# Nanobody variants against a Parabacteroides winged helix-turn-helix protein

The binder covered a surface made of a helix face, the loop following that helix, and the aromatic end of the target chain. The target was a winged helix-turn-helix domain-containing protein from Parabacteroides, and the binder was a 117-residue nanobody (VHH).

Target sequence: MFTVRIAINVKVLLIIHFETIYQSYNNTSMNKQIIGKNAGILWRFLNTDAHKKWQLAEVKKGTGLDDMELASAIGWLAREDKIQFELQHSSGKDKIAYVYLMLNVYF

Starting nanobody: QLQLVESGGGLVQAGGSLRLSCTASGSTASMGWFRQGPGKEREFVAYIASDGDGTYYADSVKGRFTISRDNAKNTLYLQMNSLKSEDTAVYYCAAKGFYRFKLYKVWGKGTRVTVSS

The two are predicted to dock like this:
């Protein structure tokens, strides 16, 4: 007669639970340090053509930032008065169409 | 490493024309021309966007100089017309690039332009 009792070690369950929470937390976390780093990437990318009014798709492709990363980086630089953006209103929604530097530095 | 080589400098009489070229060893983003006259600091001359669409000129050369680029040849041009003695300088090609999330600025060695009266 088998008494199959899965002896779930409380310590092992806690470790697995912490690892699951930790991995989920690390995989989905966005913080100010990351936003600041991405803002730096965006700033340097826009400076490759400092006088260009960039389409958002061009910026996304050139920086490799995803939508969340790019939106937060744009917000960071806009808060610091380093960039301007233009919205396109379509179907009751505002979307960023263009991003460009506010400072006119030739080189 | 990206390299820029200027050519086309020389001696020309006032009122004359000269065309400078700058060949890049690879693709570039925006490019520009700068110049340094005798006893002067290096100054901006002209700028062109990576796709050739946007251009800017220093006031002193506007209407006389034309910047252009041929991205298939990785070459930047400066057409200089109605040259003045004040245009005498070493002309430098400059380019920007984006690599591994960093902005790089690269300069050529320069080409000398002398405008005689």
């Amino acid at each position: 007669m088998f008494t199959v009792r899965i002896a779930i070690n409380v310590k092992v369950l806690l470790i697995i639970h912490f690892e699951t929470i930790y991995q989920s937390y690390n995989n989905t976390s966005m913080n100010k340090q990351i936003i600041g780093k991405n803002a730096g990437i965006l700033w340097r990318f826009l400076n490759t053509d400092a006088h260009k009014k960039w389409q958002l798709a061009e910026v996304k492709k050139g920086t490799g930032l995803d939508d969340m990363e790019l939106a937060s980086a744009i917000g960071w630089l806009a808060r610091e008065d380093k960039i301007q953006f233009e919205l396109q209103h379509s179907s009751g929604k505002d979307k960023i169409a263009y991003v460009y530097l506010m400072l006119n530095v030739y080189f | 490493q990206l390299q820029l080589v200027e050519s086309g400098g020389g001696l020309v009489q006032a009122g004359g024309s000269l065309r400078l070229s700058c060949t890049a060893s690879g693709s570039t983003a925006s490019m520009g021309w700068f110049r340094q006259g005798p006893g002067k600091e290096r100054e901006f001359v002209a700028y062109i966007a990576s796709d050739g669409d946007g251009t800017y000129y220093a006031d002193s050369v506007k209407g006389r100089f034309t910047i252009s680029r041929d991205n298939a040849k990785n070459t930047l041009y400066l057409q200089m017309n109605s040259l003045k003695s004040e245009d005498t300088a070493v002309y430098y090609c400059a380019a920007k690039g984006f690599y591994r999330f960093k902005l790089y600025k690269v300069w050529g060695k320069g080409t000398r332009v002398t405008v005689s009266s």

Numbering runs sequentially along each chain, without an antibody scheme. At the start, the nanobody's third binding loop, CDR3, lay against target helix residues I41, R44, F45, N47 and T48. CDR1 and CDR2 met the target from T48 to H51, while framework side chains rested on target Y106 and F107.

All structures and binding outcomes here were computed, and only experiments could confirm them. Each trial was built on the incumbent, the best design up to that point, and compared with it.

## Trial 1: F98->Y

F98->Y, in CDR3, made predicted binding far weaker, and the starting design remained the incumbent. The phenylalanine had nestled against target R44, F45 and T48. With tyrosine, the nanobody could not be placed reliably, leaving no new contacts to inspect. Tyrosine adds only a hydroxyl, which may have been too polar or too bulky for this site.

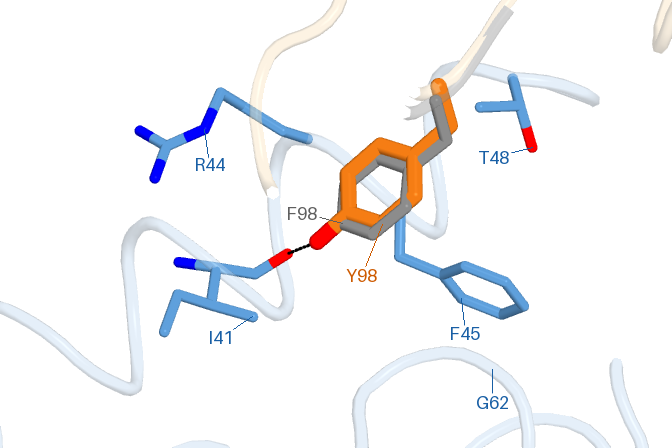
F98->Y near target I41, R44, F45, T48 and G62, with the old side chain gray, the new one orange and target residues blue. Each close-up shows one of several predicted models, with close polar atoms joined by dashes; the text counts only contacts that most of the models share.

## Trial 2: G97->Y and L103->I

The CDR3 pair G97->Y and L103->I scored below the incumbent and was dropped. Binder position 97 only grazed target T48 with either residue. Isoleucine met target R44, N47 and T48 as leucine had, and binder Y47 gained a hydrogen bond to target D49. These contacts did not explain the decline, and neither replacement could be blamed alone.

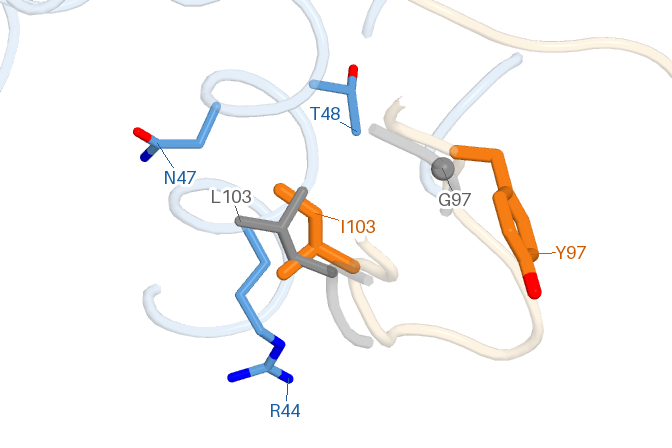
G97->Y and L103->I beside target R44, N47 and T48.

## Trial 3: S30->A

With S30->A in CDR1, predicted binding was essentially unchanged, and the incumbent kept serine. Alanine preserved the backbone-to-backbone hydrogen bond with target T48 and the packing against target D49. The serine hydroxyl's bond to the T48 backbone disappeared, as did binder L103's contact with target R44. The hydroxyl therefore seemed dispensable in a small residue that maintained the main-chain pairing.

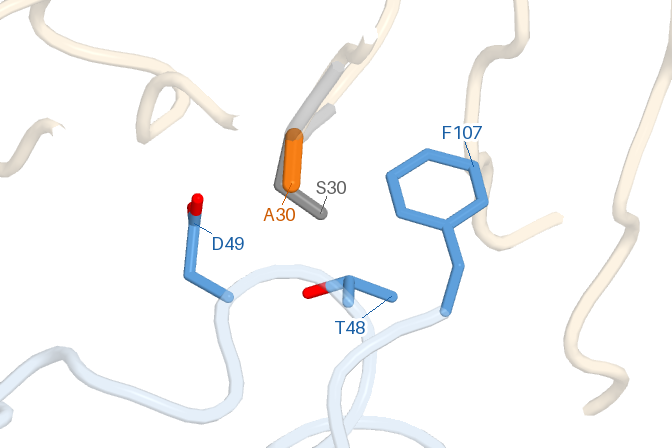
S30->A with target T48, D49 and F107.

## Trial 4: L103->Y

L103->Y scored far below the incumbent and was discarded. This CDR3 leucine had rested on R44, N47 and T48 of the target helix, whereas the tyrosine variant had no dependable bound arrangement. A long, rigid ring may not have fitted the space that leucine occupied, although no new contacts were available to check that.

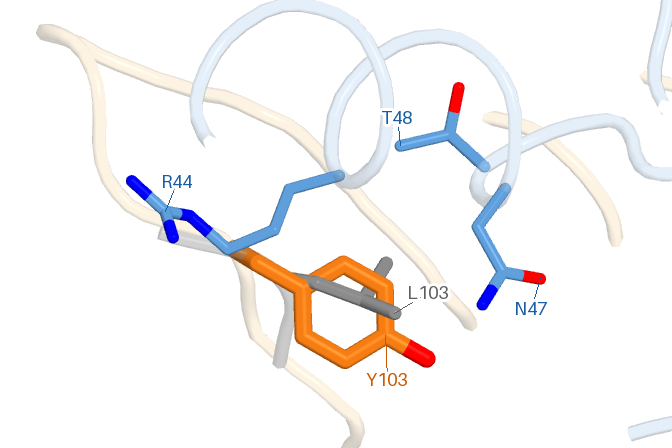
L103->Y alongside target R44, N47 and T48.

## Trial 5: F101->H

F101->H, in CDR3, made predicted binding stronger, and this variant became the incumbent. Like phenylalanine, histidine lay against target I41 and used its backbone to hydrogen-bond with target R44. It also formed a hydrogen bond to the backbone of target T63. The likely advantage was a ring that still offered a flat packing surface while carrying nitrogens able to engage a neighboring helix.

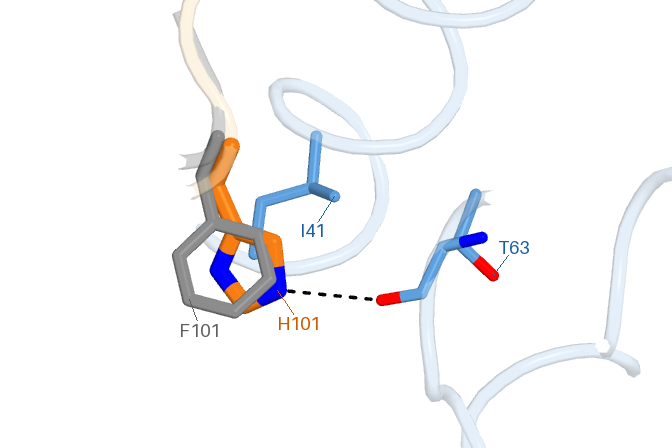
F101->H with target I41 and T63.

## Trial 6: S50->A

The CDR2 replacement S50->A scored about level with the incumbent and was not adopted. Serine had hydrogen-bonded to target D49 through both its backbone and its side chain, and alanine retained only the backbone bond. Binder Y47 picked up a hydrogen bond to D49, so the missing hydroxyl may have been either compensated for or of little value.

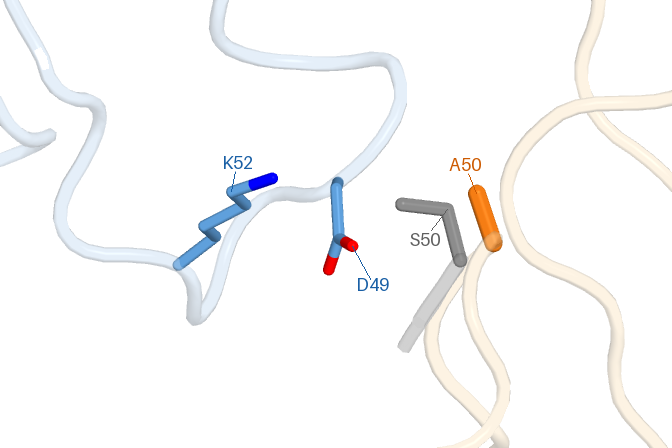
S50->A near target D49 and K52.

## Trial 7: H101->M

Predicted binding was weaker after H101->M, so histidine stayed. Methionine maintained the contact with target I41 and the backbone hydrogen bond to target R44, but the bond to the backbone of target T63 was gone. Both phenylalanine and methionine had now scored below histidine, supporting the inference that this polar link added something beyond hydrophobic packing.

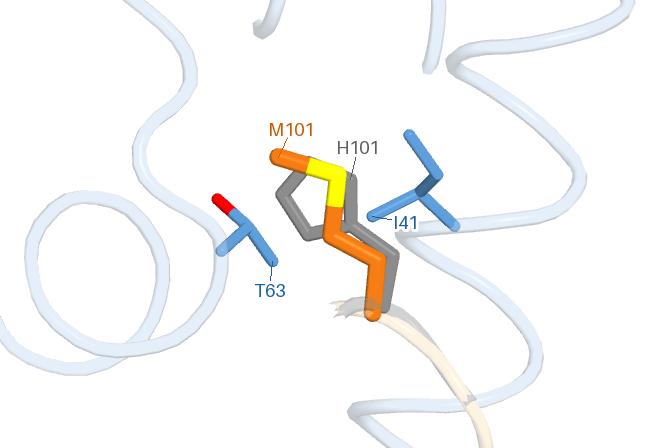
H101->M beside target I41 and T63.

## Trial 8: F98->Y

On the incumbent carrying H101, F98->Y gave weaker predicted binding and was set aside. This time tyrosine could be placed, and it touched target R44, F45 and T48 just as phenylalanine did. Binder K96, however, lost its packing against T48. Accommodating the hydroxyl may have shifted the nearby part of CDR3.

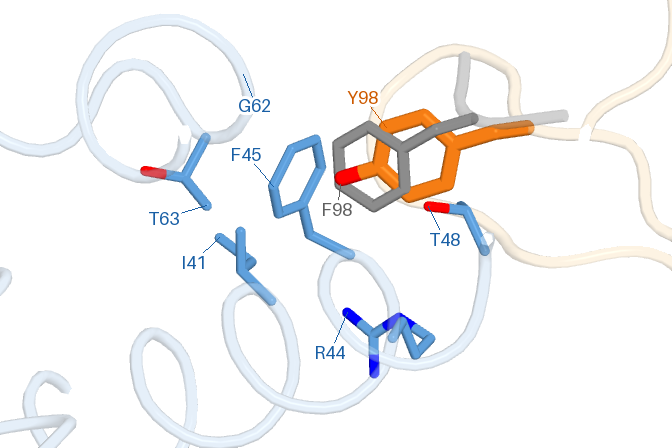
F98->Y among target I41, R44, F45, T48, G62 and T63.

## Trial 9: Y47->R

Y47->R, at the start of CDR2, scored above the incumbent and was carried forward with H101. Tyrosine had been lying against target H51, Y106 and F107. Arginine kept the H51 packing and formed hydrogen bonds to H51 and the Y106 backbone, while binder Y56 lost contact with H51. Its long reach and hydrogen-bond donors probably suited the polar groups where the target's loop and tail came together, outweighing the lost aromatic packing.

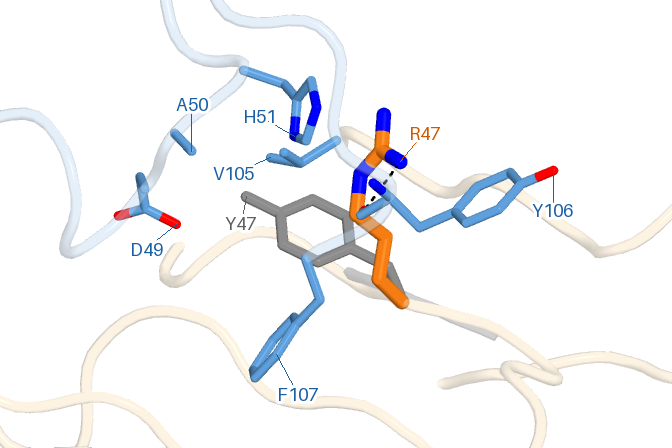
Y47->R with target D49, A50, H51, V105, Y106 and F107.

## Trial 10: S30->R

S30->R left predicted binding far weaker and was not kept. Arginine retained the main-chain pairing with target T48 but lost serine's side-chain bond there. It added a salt bridge with target D49, a hydrogen bond to the backbone of target A50, and packing against target A50 and F107. Meanwhile, binder R47 stopped packing against target H51 and reached target F107 and the V105 backbone.

The added contacts did not account for the result. One possibility is that a large residue crowded an already occupied part of the interface.

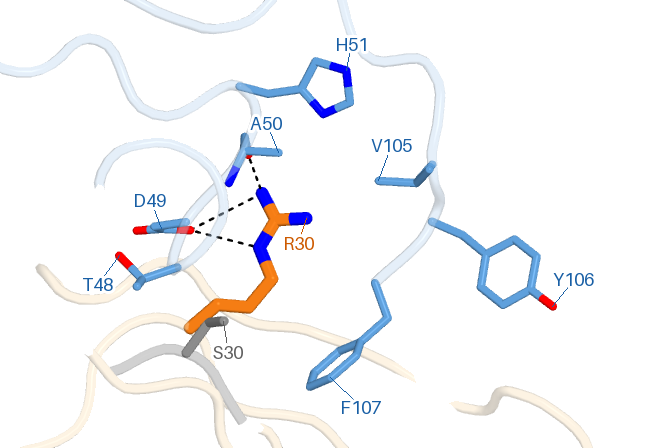
S30->R amid target T48, D49, A50, H51, V105, Y106 and F107.

## Trial 11: A49->S and G97->Y

Together, A49->S in CDR2 and G97->Y in CDR3 made predicted binding stronger, and both joined H101 and R47 in the incumbent. Before and after, binder position 49 only brushed target D49, and position 97 scarcely reached target T48. Direct contacts thus offered no explanation, though an effect on loop shape was possible. G97->Y had also been part of the pair that scored below the incumbent in trial 2, but neither trial isolated its contribution.

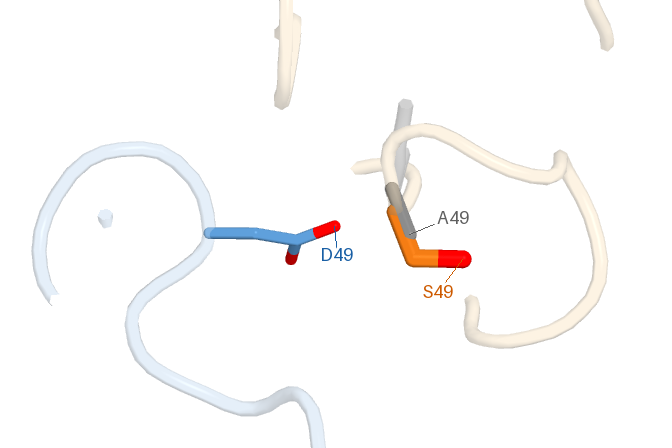
A49->S next to target D49.

## Trial 12: F98->Y

With Y97 now beside it, F98->Y scored far below the incumbent, which retained phenylalanine. Either ring contacted target R44, F45 and T48, so the contacts left the large drop unexplained. An unfavorable environment for the hydroxyl remained a plausible reading, because removing such a group from water is costly unless it finds a new partner.

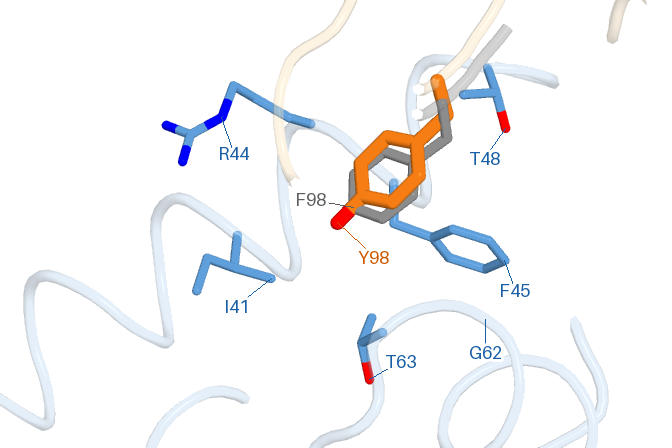
F98->Y near target I41, R44, F45, T48, G62 and T63.

## Trial 13: G32->P and K96->Y

Combining G32->P, just after CDR1, with K96->Y in CDR3 gave far weaker predicted binding, and both were rejected. Glycine had only skimmed target F107. Lysine had hydrogen-bonded to the side chain of target N47 and the backbones of N47 and F107, while lying against target T48 and F107.

No trustworthy complex emerged for the variant. Proline could have distorted the framework strand, or tyrosine could have broken the link between the target's helix and tail, but the effects could not be separated.

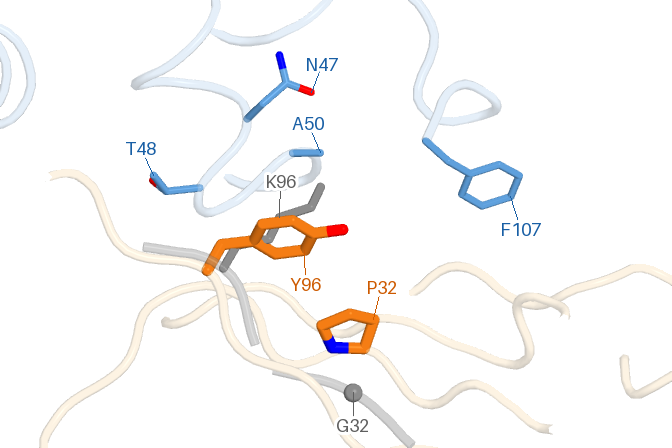
G32->P and K96->Y with target N47, T48, A50 and F107.

## Trial 14: L103->P

L103->P put the design far below the incumbent, so leucine was retained. Of leucine's target partners R44, N47 and T48, proline reached only R44, and binder K96 lost its hydrogen bond to the N47 side chain. New contacts from binder R47 to target F107 and from binder S50 to target K52 did not compensate. Proline probably covered too little of the helix and may also have bent CDR3.

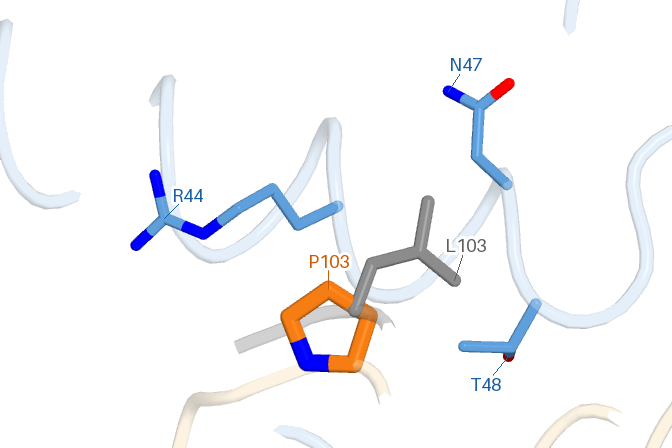
L103->P beside target R44, N47 and T48.

## Trial 15: G32->S

Predicted binding became far weaker with G32->S, and the incumbent stood. Glycine had made marginal contact with target F107, while serine had no consistent target partner. Binder F34 and F44 lost their packing against target F107 and Y106, respectively, and binder R47 lost its hydrogen bond to target H51. Elsewhere, binder D51 gained a salt bridge to target K52, and binder Y56 met target H51. This pattern suggested that even a small side chain here unseated the target's aromatic tail.

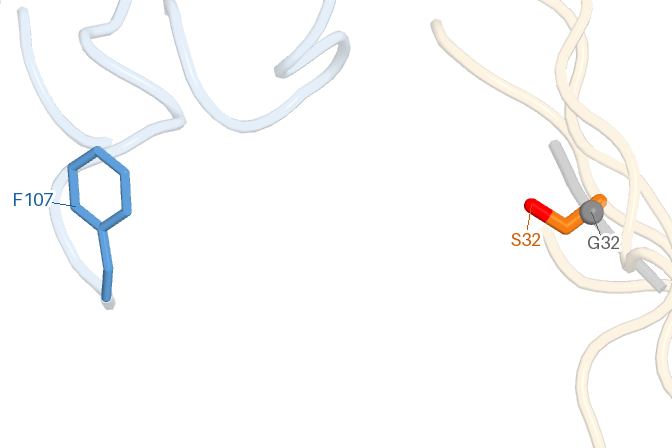
G32->S near target F107.

## Trial 16: A94->L

A94->L, at the base of CDR3, scored below the incumbent and went no further. Alanine and leucine each touched target F107, and in the variant binder S30 and R47 touched it too. The contacts gave no clear cause for the decline. The larger side chain may have nudged the target's ring out of a more favorable position.

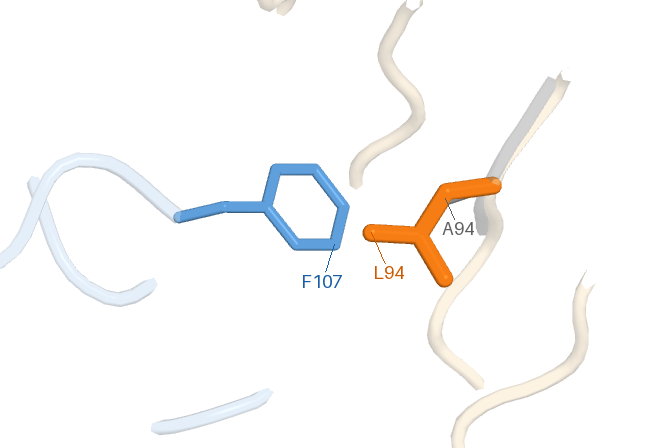
A94->L with target F107.

## Trial 17: Y97->H and F98->Y

The adjacent CDR3 replacements Y97->H and F98->Y made predicted binding far weaker, and neither was kept. Histidine lacked even Y97's glancing contact with target T48, while the ring at position 98 still met target R44, F45 and T48. Binder K96 lost hydrogen bonds to the target's N47 side chain and F107 backbone, and binder R47 no longer packed against target Y106. The result agreed with the earlier F98->Y trials, although histidine's share was unknown.

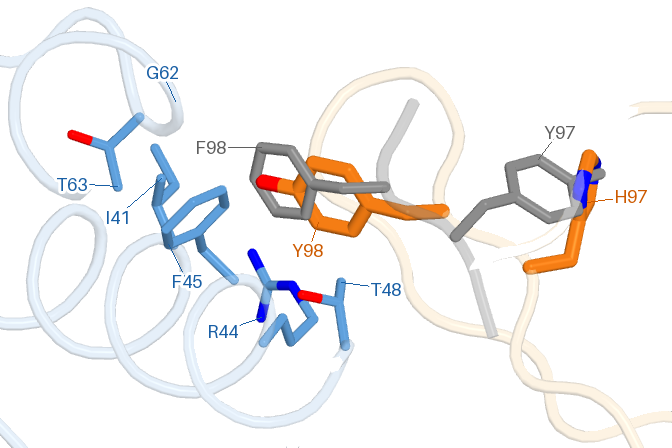
Y97->H and F98->Y with target I41, R44, F45, T48, G62 and T63.

## Trial 18: S30->Y

S30->Y scored far below the incumbent, leaving serine in CDR1. Tyrosine preserved the main-chain pairing with target T48 and the contact with target D49, but not serine's side-chain bond to T48. It added packing against target H51 and F107 and a hydrogen bond to H51. Binder R47 also reached F107, but binder F44 lost target Y106 and binder K96 lost its bond to the side chain of target N47. As with arginine, bulk here seemed to make local contacts at its neighbors' expense.

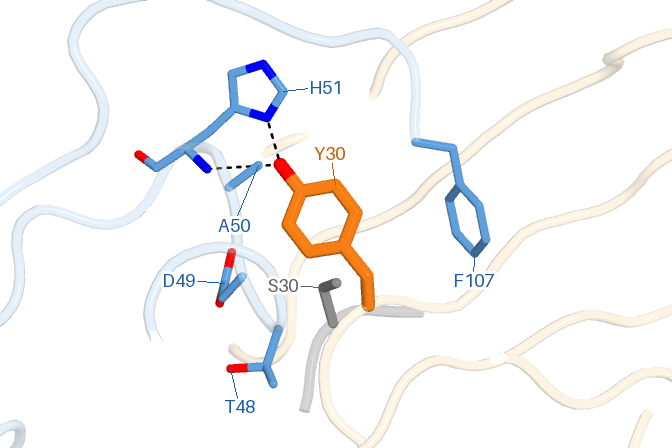
S30->Y among target T48, D49, A50, H51 and F107.

## The best design

The incumbent from trial 11 was the best of the series, carrying Y47->R, A49->S, G97->Y and F101->H. It scored far above the starting design, and its interface was predicted with confidence.

Final nanobody: QLQLVESGGGLVQAGGSLRLSCTASGSTASMGWFRQGPGKEREFVARISSDGDGTYYADSVKGRFTISRDNAKNTLYLQMNSLKSEDTAVYYCAAKYFYRHKLYKVWGKGTRVTVSS

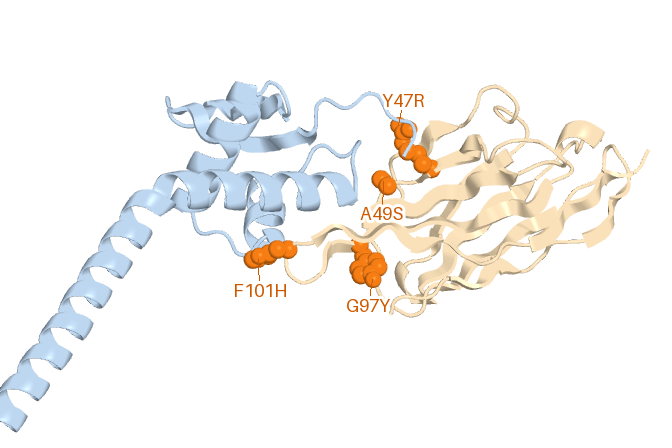
The whole final complex, with the target pale blue, the binder pale orange and the side chains that differ from the start as orange spheres.

## What this target wants from a binder

Along the target helix, the predictions favored closely fitting hydrophobic side chains: phenylalanine at binder position 98 and leucine at 103. Tyrosine at 98 weakened predicted binding in every background tried, and tyrosine or proline at 103 weakened it greatly.

Polar side chains were favored where they could reach the target's backbone. Binder H101 combined packing against target I41 with a bond to target T63, and binder R47 linked target H51 to Y106. Binder K96 similarly bridged target N47 and F107, although it was never replaced alone. Binder S49 and Y97 were favored as a pair, for reasons the contacts did not reveal.

Around the target's aromatic tail, where binder F34 and F44 supplied packing, the predictions favored leaving room: glycine at binder position 32, alanine at 94, and serine or alanine at 30. Binder positions 30 and 50 could each give up a hydroxyl while keeping their backbone hydrogen bonds. The predictions argued against extra bulk at 30, 32 or 94, which lowered the design's standing even when it created new contacts.